Side-chain swaps in a minibinder against a bacterial acetyltransferase

The starting design was a 69-residue minibinder set against spermine/spermidine acetyltransferase from Gammaproteobacteria. Its first strand paired with the target's N-terminal strand, and its second helix lay against a target helix. All structures here were predicted, and every binding outcome was computed from them rather than measured.

Target sequence: MSEIVVRHVETTDAQALQQLYSQPALYRDTLHLPLQSIELWQRRLAEQPPGMHNLVACLDGQLVGQLAVELNQRVRRRHVATFGLGVDSRYQGQGIGSSLMQAMIDICDSWAAIERIELTVFTDNQAAIALYRKFGFEIEGTSRRYAMRDGVLVDAYHMARFRSAQANGDA

Starting binder: DIVVRFGDATMRVRDGRLRLSAKGYDDPEARRLIARFEREFAEAGPLSRDDQIAAFFRFNQALRRLRAR

Structure prediction before any mutation:
């Protein structure tokens, strides 16, 4: 019986996170650059901005996913969170991303008083878009030529989920 | 086969059968909620892992609402 565990990141996770984001499938679908160092990850974990929370997912003790959520610190946007998600390409379809989503949304909805969770996703990332729709996210717009990937500009969707729109879904 | 834990709740999937448990929720209302979700899962047919965990998330939302009463 395999087990998925979601927890907050620890400083000792830097090497595993560097290895996770060294995969082309991960850095190509995010804004991470290739060839990131372990020292870069050590600094990120040691010097997180206010409102930043890093969650990791472990499958049978191996770190296989990460979700960074930022609770907005501006007075007029304190109801907003933004996040990014990365899952080890070898473990796609095994519930890693959805387990991280569950934990993030619980923090946002039940502890941080977030009303709006937003994200940006490249338009050709159909697996991620499908996952986000399962958790109540909807597309709000498109930014053309949003990012450079391997010499080619890619478009991005902007998606959002509202806590108030999720009420009584199970009642 | 997989186990997913979240708070006091656990989802176990073995041989395609989903079982739910909630530590500290032994009252009849919690048992009815568990039975309802387990029945809905069984009736939905084969689900992907992501759909199973999305269903588990909905169970956790319902459980939280039950406790808030």
């Amino acid at each position: 019986m395999s087990e998925i565990v979601v927890r907050h990141v620890e400083t000792t996770d830097a090497q595993a996170l560097q290895q996770l984001y060294s995969q082309p499938a991960l850095y190509r679908d995010t804004l991470h650059l290739p060839l990131q160092s372990i020292e870069l990850w050590q600094r990120r974990l040691a010097e997180q901005p206010p409102g930043m929370h890093n969650l990791v997912a472990c499958l049978d003790g191996q770190l296989v996913g990460q979700l960074a959520v930022e609770l907005n610190q501006r007075v007029r946007r304190r109801h907003v969170a933004t996040f990014g998600l990365g899952v080890d390409s070898r473990y796609q379809g095994q519930g890693i991303g959805s387990s991280l989503m569950q934990a993030m949304i619980d923090i946002c909805d039940s502890w941080a008083a977030i009303e709006r969770i937003e994200l940006t996703v490249f338009t050709d990332n159909q697996a991620a878009i499908a996952l986000y729709r399962k958790f109540g996210f909807e597309i709000e717009g498109t930014s053309r030529r949003y990012a450079m990937r391997d010499g080619v500009l890619v478009d991005a969707y902007h998606m959002a989920r509202f806590r108030s729109a999720q009420a009584n879904g199970d009642a | 086969d997989i186990v997913v834990r979240f708070g006091d709740a656990t989802m176990r999937v073995r041989d395609g059968r989903l079982r739910l448990s909630a530590k500290g929720y032994d009252d009849p209302e919690a048992r009815r909620l568990i039975a309802r979700f387990e029945r809905e899962f069984a009736e939905a047919g084969p689900l992907s892992r992501d759909d199973q965990i999305a269903a588990f998330f909905r169970f956790n939302q319902a459980l939280r609402r039950l406790r808030a009463r």

Binder V3 made backbone hydrogen bonds with target S2 and I4, while binder D50, I53, F57 and R64 lined the target's surface from G95 to D106. Each mutant was built from and compared with the current lead, initially this design. Below, residues are the binder's unless assigned to the target.

The first mutant was R5->D + F6->R + N60->R. On the first strand, R5 had formed a salt bridge with target E3 and F6 had touched target A103; helical N60 had no regular partner. With these swaps, the binder was predicted to grip worse. It could not be placed reliably. Charge repulsion from target E3 or the loss of a nonpolar contact may have contributed.

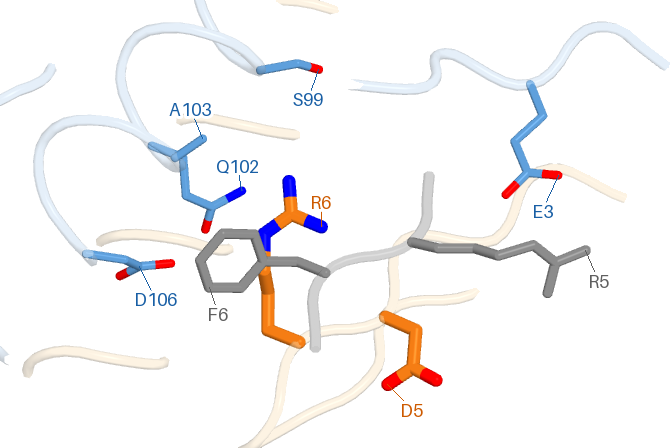
F6->R and R5->D near target E3, A103 and D106, with old side chains gray, new ones orange and target residues blue. Dashes in these pictures mark polar contacts in a single prediction; a bond that most other predictions lack is treated as absent in the text.

R14->Q changed a second-strand residue resting against target M1. The model reported essentially unaltered binding. Glutamine kept that contact, which apparently needed no positive charge, and the current lead stayed.

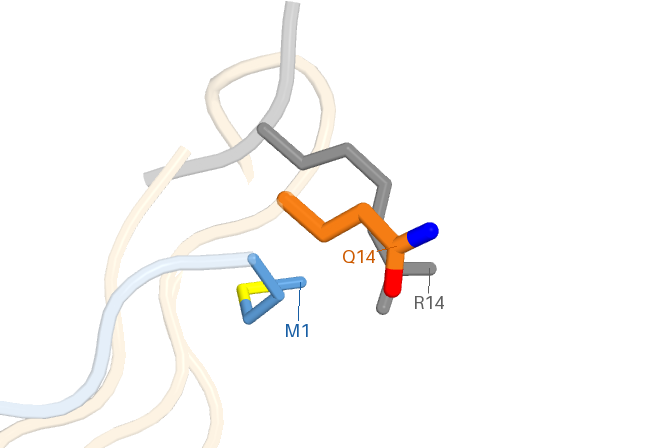
R14->Q beside target M1.

D1->I replaced the binder's first residue, which also touched target M1. Against the current lead, this mutant was predicted to bind more weakly. No dependable arrangement emerged, and the contacts did not explain why.

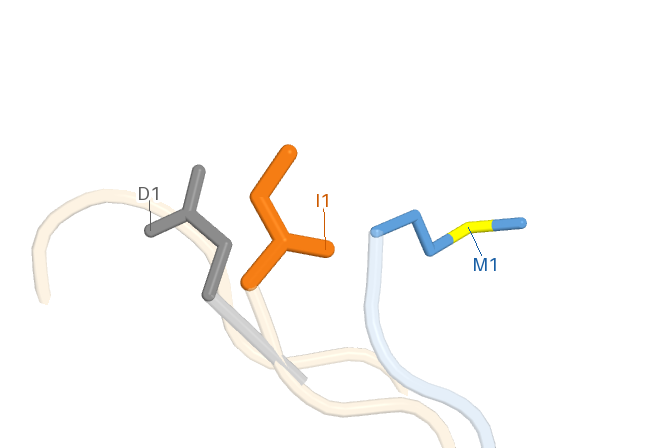
D1->I beside target M1.

D50->L + I53->Y + R65->K altered the second helix. D50 had hydrogen-bonded to target S98, I53 had nestled against target G95, S98 and S99, and R65 had no lasting contact. Here the swaps lowered predicted binding. The binder's placement became uncertain, perhaps through a lost hydrogen bond or crowding by tyrosine.

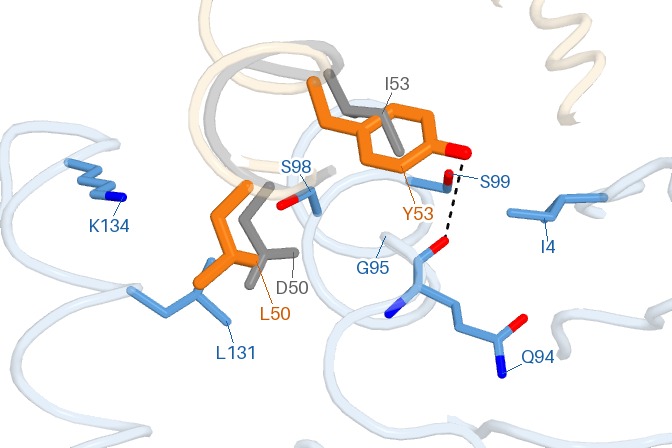
I53->Y and D50->L near target G95, S98, S99 and K134.

D50->V changed only the hydrogen-bond partner of target S98. Its computed effect on binding was unfavorable. The complex was poorly defined, plausibly because valine's side chain cannot accept a hydrogen bond.

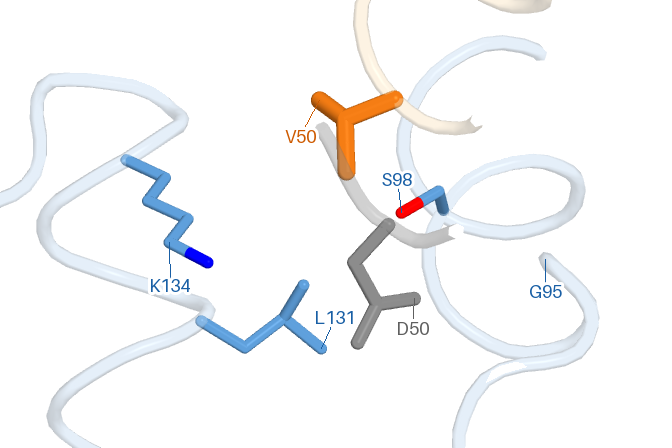
D50->V near target S98 and K134.

In I2->F + P28->A + N60->R, only I2 had held a regular contact, with target I4. In the predictions, this mutant looked like a wash and was not kept. F2 grazed target M1 and S2, V4 met target I4, and R60 formed a salt bridge with target D106, while A28 in the first helix had no stable partner. The new contacts brought no net gain, though opposing effects may have cancelled.

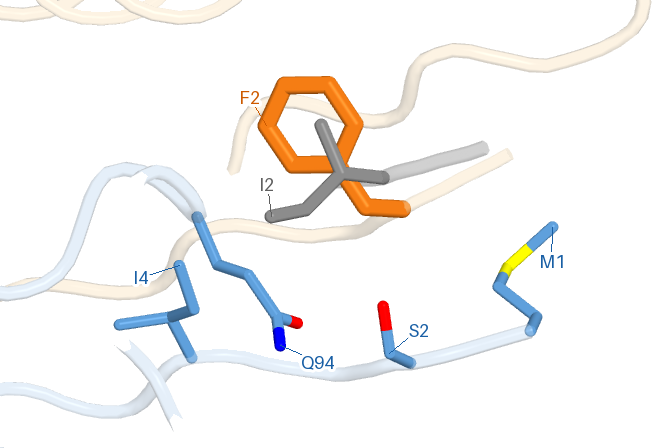
I2->F near target M1, S2 and I4.

F6->D + I53->N + R64->N replaced the ring against target A103, the side chain against target G95, S98 and S99, and the salt-bridge partner of target D106. With these swaps, the modelled grip was worse. No trustworthy placement remained. Lost nonpolar packing and lost charge pairing were both plausible causes.

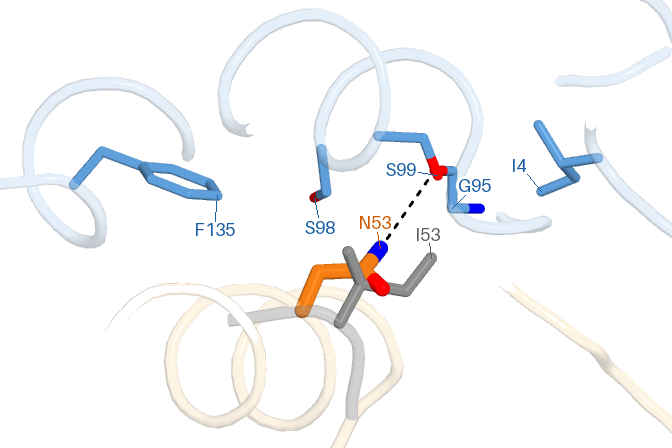
I53->N near target G95, S98 and S99.

R58->N changed a second-helix residue with no persistent target contact. The model indicated impaired binding. It could not position the binder with confidence, a result the contacts left unexplained.

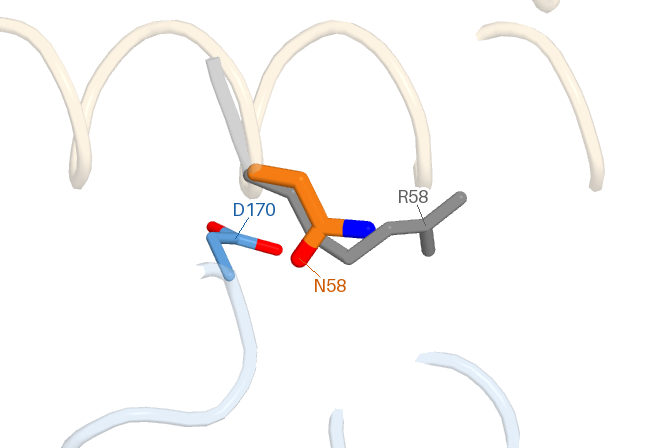
R58->N near target D170, with the mutant laid onto the earlier design's pose.

F56->K replaced another second-helix residue lacking a regular target partner. Relative to the current lead, predicted binding was weaker. The docking became uncertain; possibly the ring had supported the binder's own fold in a way lysine could not.

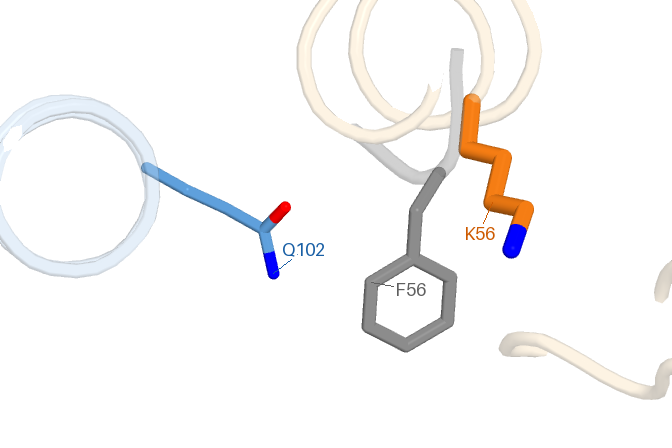
F56->K near target Q102.

F6->Y added a hydroxyl to the ring touching target A103. Here the swap raised predicted binding, and the mutant became the current lead. Y6 lay against target V6 and A103 and hydrogen-bonded to target D106, while binder V4 gained contact with target I4. Tyrosine probably suited this spot because its ring covered a nonpolar patch while its hydroxyl reached the neighboring carboxylate.

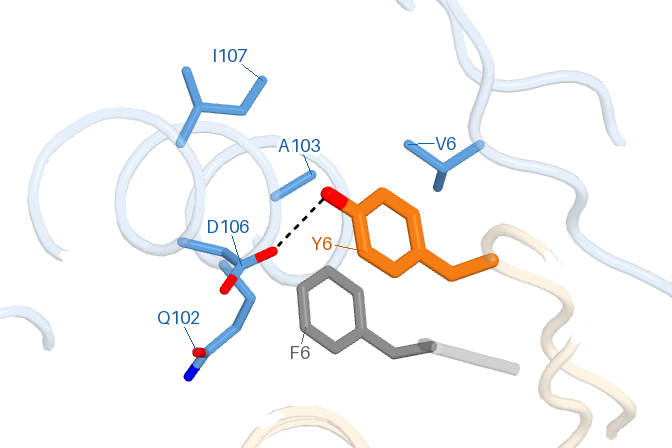
F6->Y near target V6, A103 and D106.

R14->E reversed a charge beside target M1. Its effect on binding was computed as neutral, so it was not kept. E14 still touched target M1, again suggesting indifference to charge, although I53 lost contact with target S99.

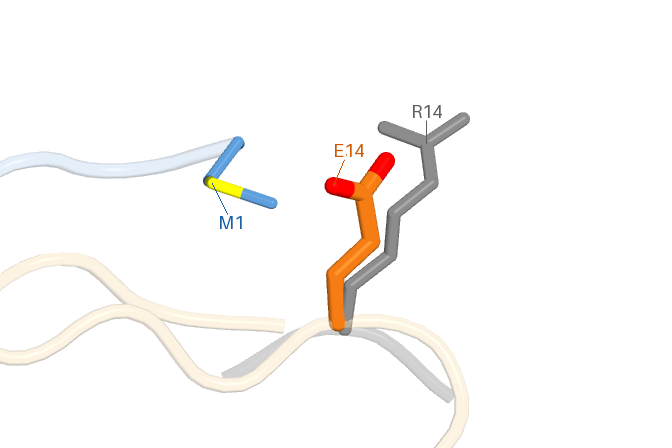
R14->E beside target M1.

I2->E put an acid where isoleucine had leaned on target I4. This mutant looked like a step backward in predicted binding. E2 only brushed target S2, and R14 lost contact with target M1. Glutamate was probably a poor substitute for a hydrophobic side chain on this strand.

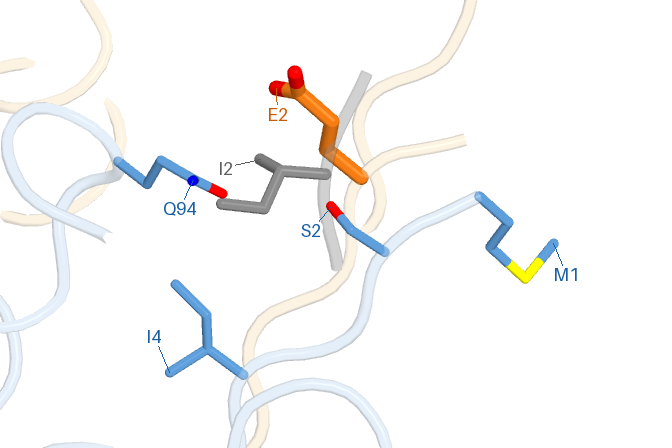
I2->E near target M1, S2 and I4.

Y6->K removed the tyrosine that touched target V6 and A103 and bonded to target D106. With lysine, the binder was predicted to grip far worse. It found no reliable seat, suggesting that a positive charge near target D106 could not replace the ring and its hydroxyl.

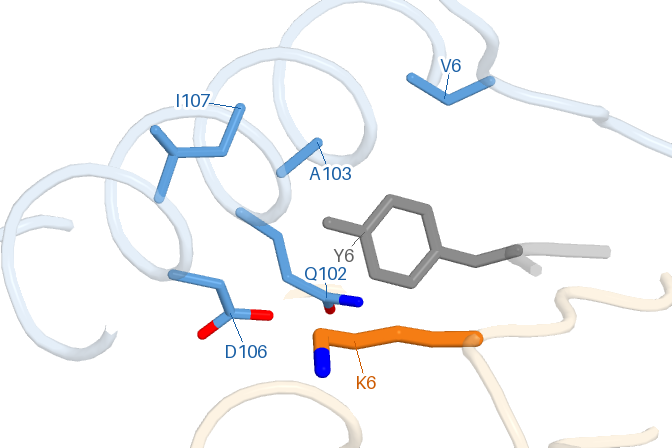
Y6->K near target V6, A103 and D106.

V3->A + Y6->L + D50->A changed the same tyrosine along with other interface positions. In the current lead, V3 touched target M1 and E3 besides pairing through its backbone, and D50 bonded to target S98 and formed a salt bridge with target K134. The model returned severely impaired binding. The complex was left uncertain, probably through lost packing and polar bonds, but no single swap could be blamed.

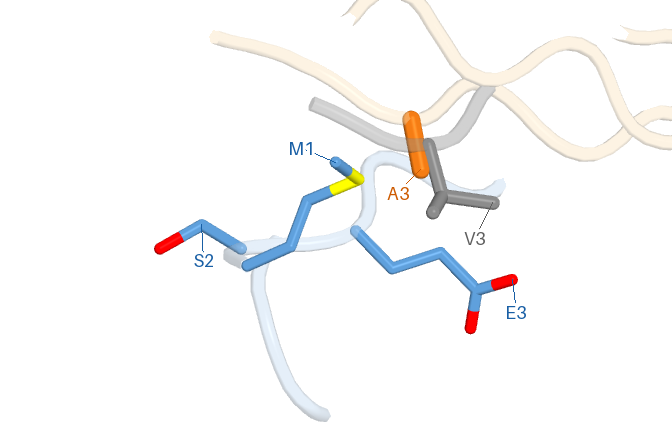
V3->A near target M1, S2 and E3.

I2->F, now alone, replaced the isoleucine against target I4. This mutant was predicted to bind tighter than the current lead and took its place. F2 merely skimmed target M1 and S2, so direct contacts did not explain the gain. The ring may have helped seat the strand. Its earlier, neutral appearance had involved companion swaps and a binder without Y6.

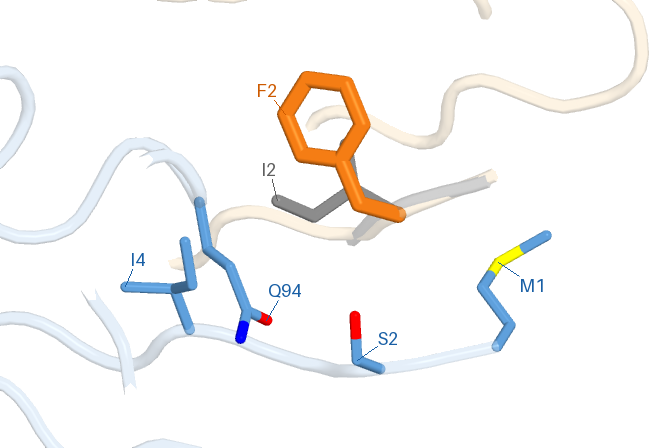
I2->F near target M1, S2, I4 and Q94.

F2->L + R5->K + F57->S replaced that lightly touching ring and more firmly engaged residues. R5 had formed a salt bridge with target E3, touched target V5 and made backbone hydrogen bonds with target I4 and V6; F57 had covered target Q102 and A103. Here the swaps sharply lowered predicted binding. The binder shifted: K5 held no stable contact, L2 grazed target S2 and I4, and S57 met target Q102 and F135. V3, V4 and Y6 lost their packing against target E3, I4 and V6, respectively. New contacts, from Y6 to target Q102 and D106 and from R36 to the backbone of target D170, apparently could not compensate for the disturbed strand pairing.

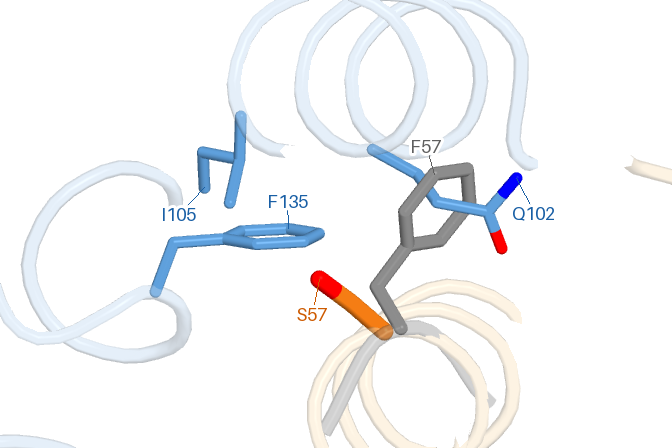
F57->S near target Q102 and F135, with the old binder laid onto the new pose.

R14->E + L18->A + L66->A combined the charge reversal beside target M1 with shorter side chains in the third strand and second helix, where neither leucine had a regular target partner. The computed verdict on binding was favorable, and this became the current lead. E14 still touched target M1, and neither alanine made a lasting contact. R12, Y6 and D50 gained packing against target M1, D106 and S98, respectively, while I53 lost it with target S98. Since R14->E alone had been neutral in an earlier lead, the combination may have subtly resettled the binder, but no swap could be credited individually.

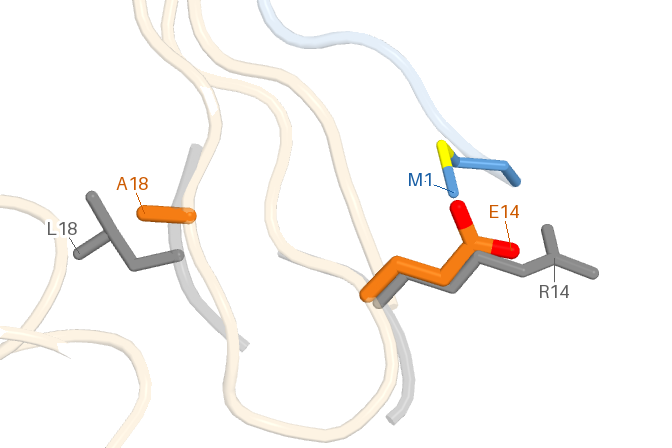
R14->E and L18->A, shown with target M1.

That mutant was the best overall. It carried I2->F + F6->Y + R14->E + L18->A + L66->A, had a confidently modelled interface, and was predicted to bind far better than the start.

Final binder: DFVVRYGDATMRVEDGRARLSAKGYDDPEARRLIARFEREFAEAGPLSRDDQIAAFFRFNQALRRARAR

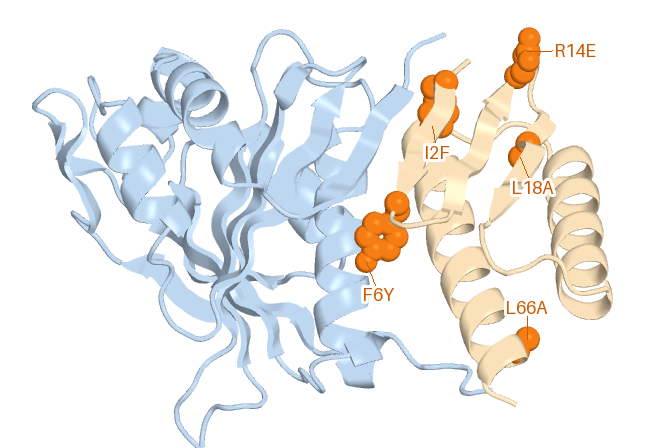
The final complex, with the target pale blue, the binder pale orange and side chains that differ from the start as orange spheres.

Against this target, the predictions favored a binder strand whose V3 and R5 paired through the backbone with target S2, I4 and V6, with binder V4 packed alongside. The clearest side-chain preference was tyrosine at binder position 6, spanning target V6, A103 and D106. Position 2 did best with phenylalanine despite little direct contact, while position 14 accepted positive, neutral or negative side chains.

On the second helix, the predictions favored aspartate at position 50, facing target S98 and K134. The best design also kept hydrophobic I53 against target G95 and S99, aromatic F57 against target Q102 and A103, and positive R64 against target D106 and W111, though these were only swapped in combinations. R49 and Q61 supplied hydrogen bonds to target Q94 and D106, respectively. The predictions argued against lysine at position 6, glutamate at 2 and nonpolar residues at 50, as well as D1->I, F56->K and R58->N. The last two suggested that a residue without a regular target contact was not necessarily free to change.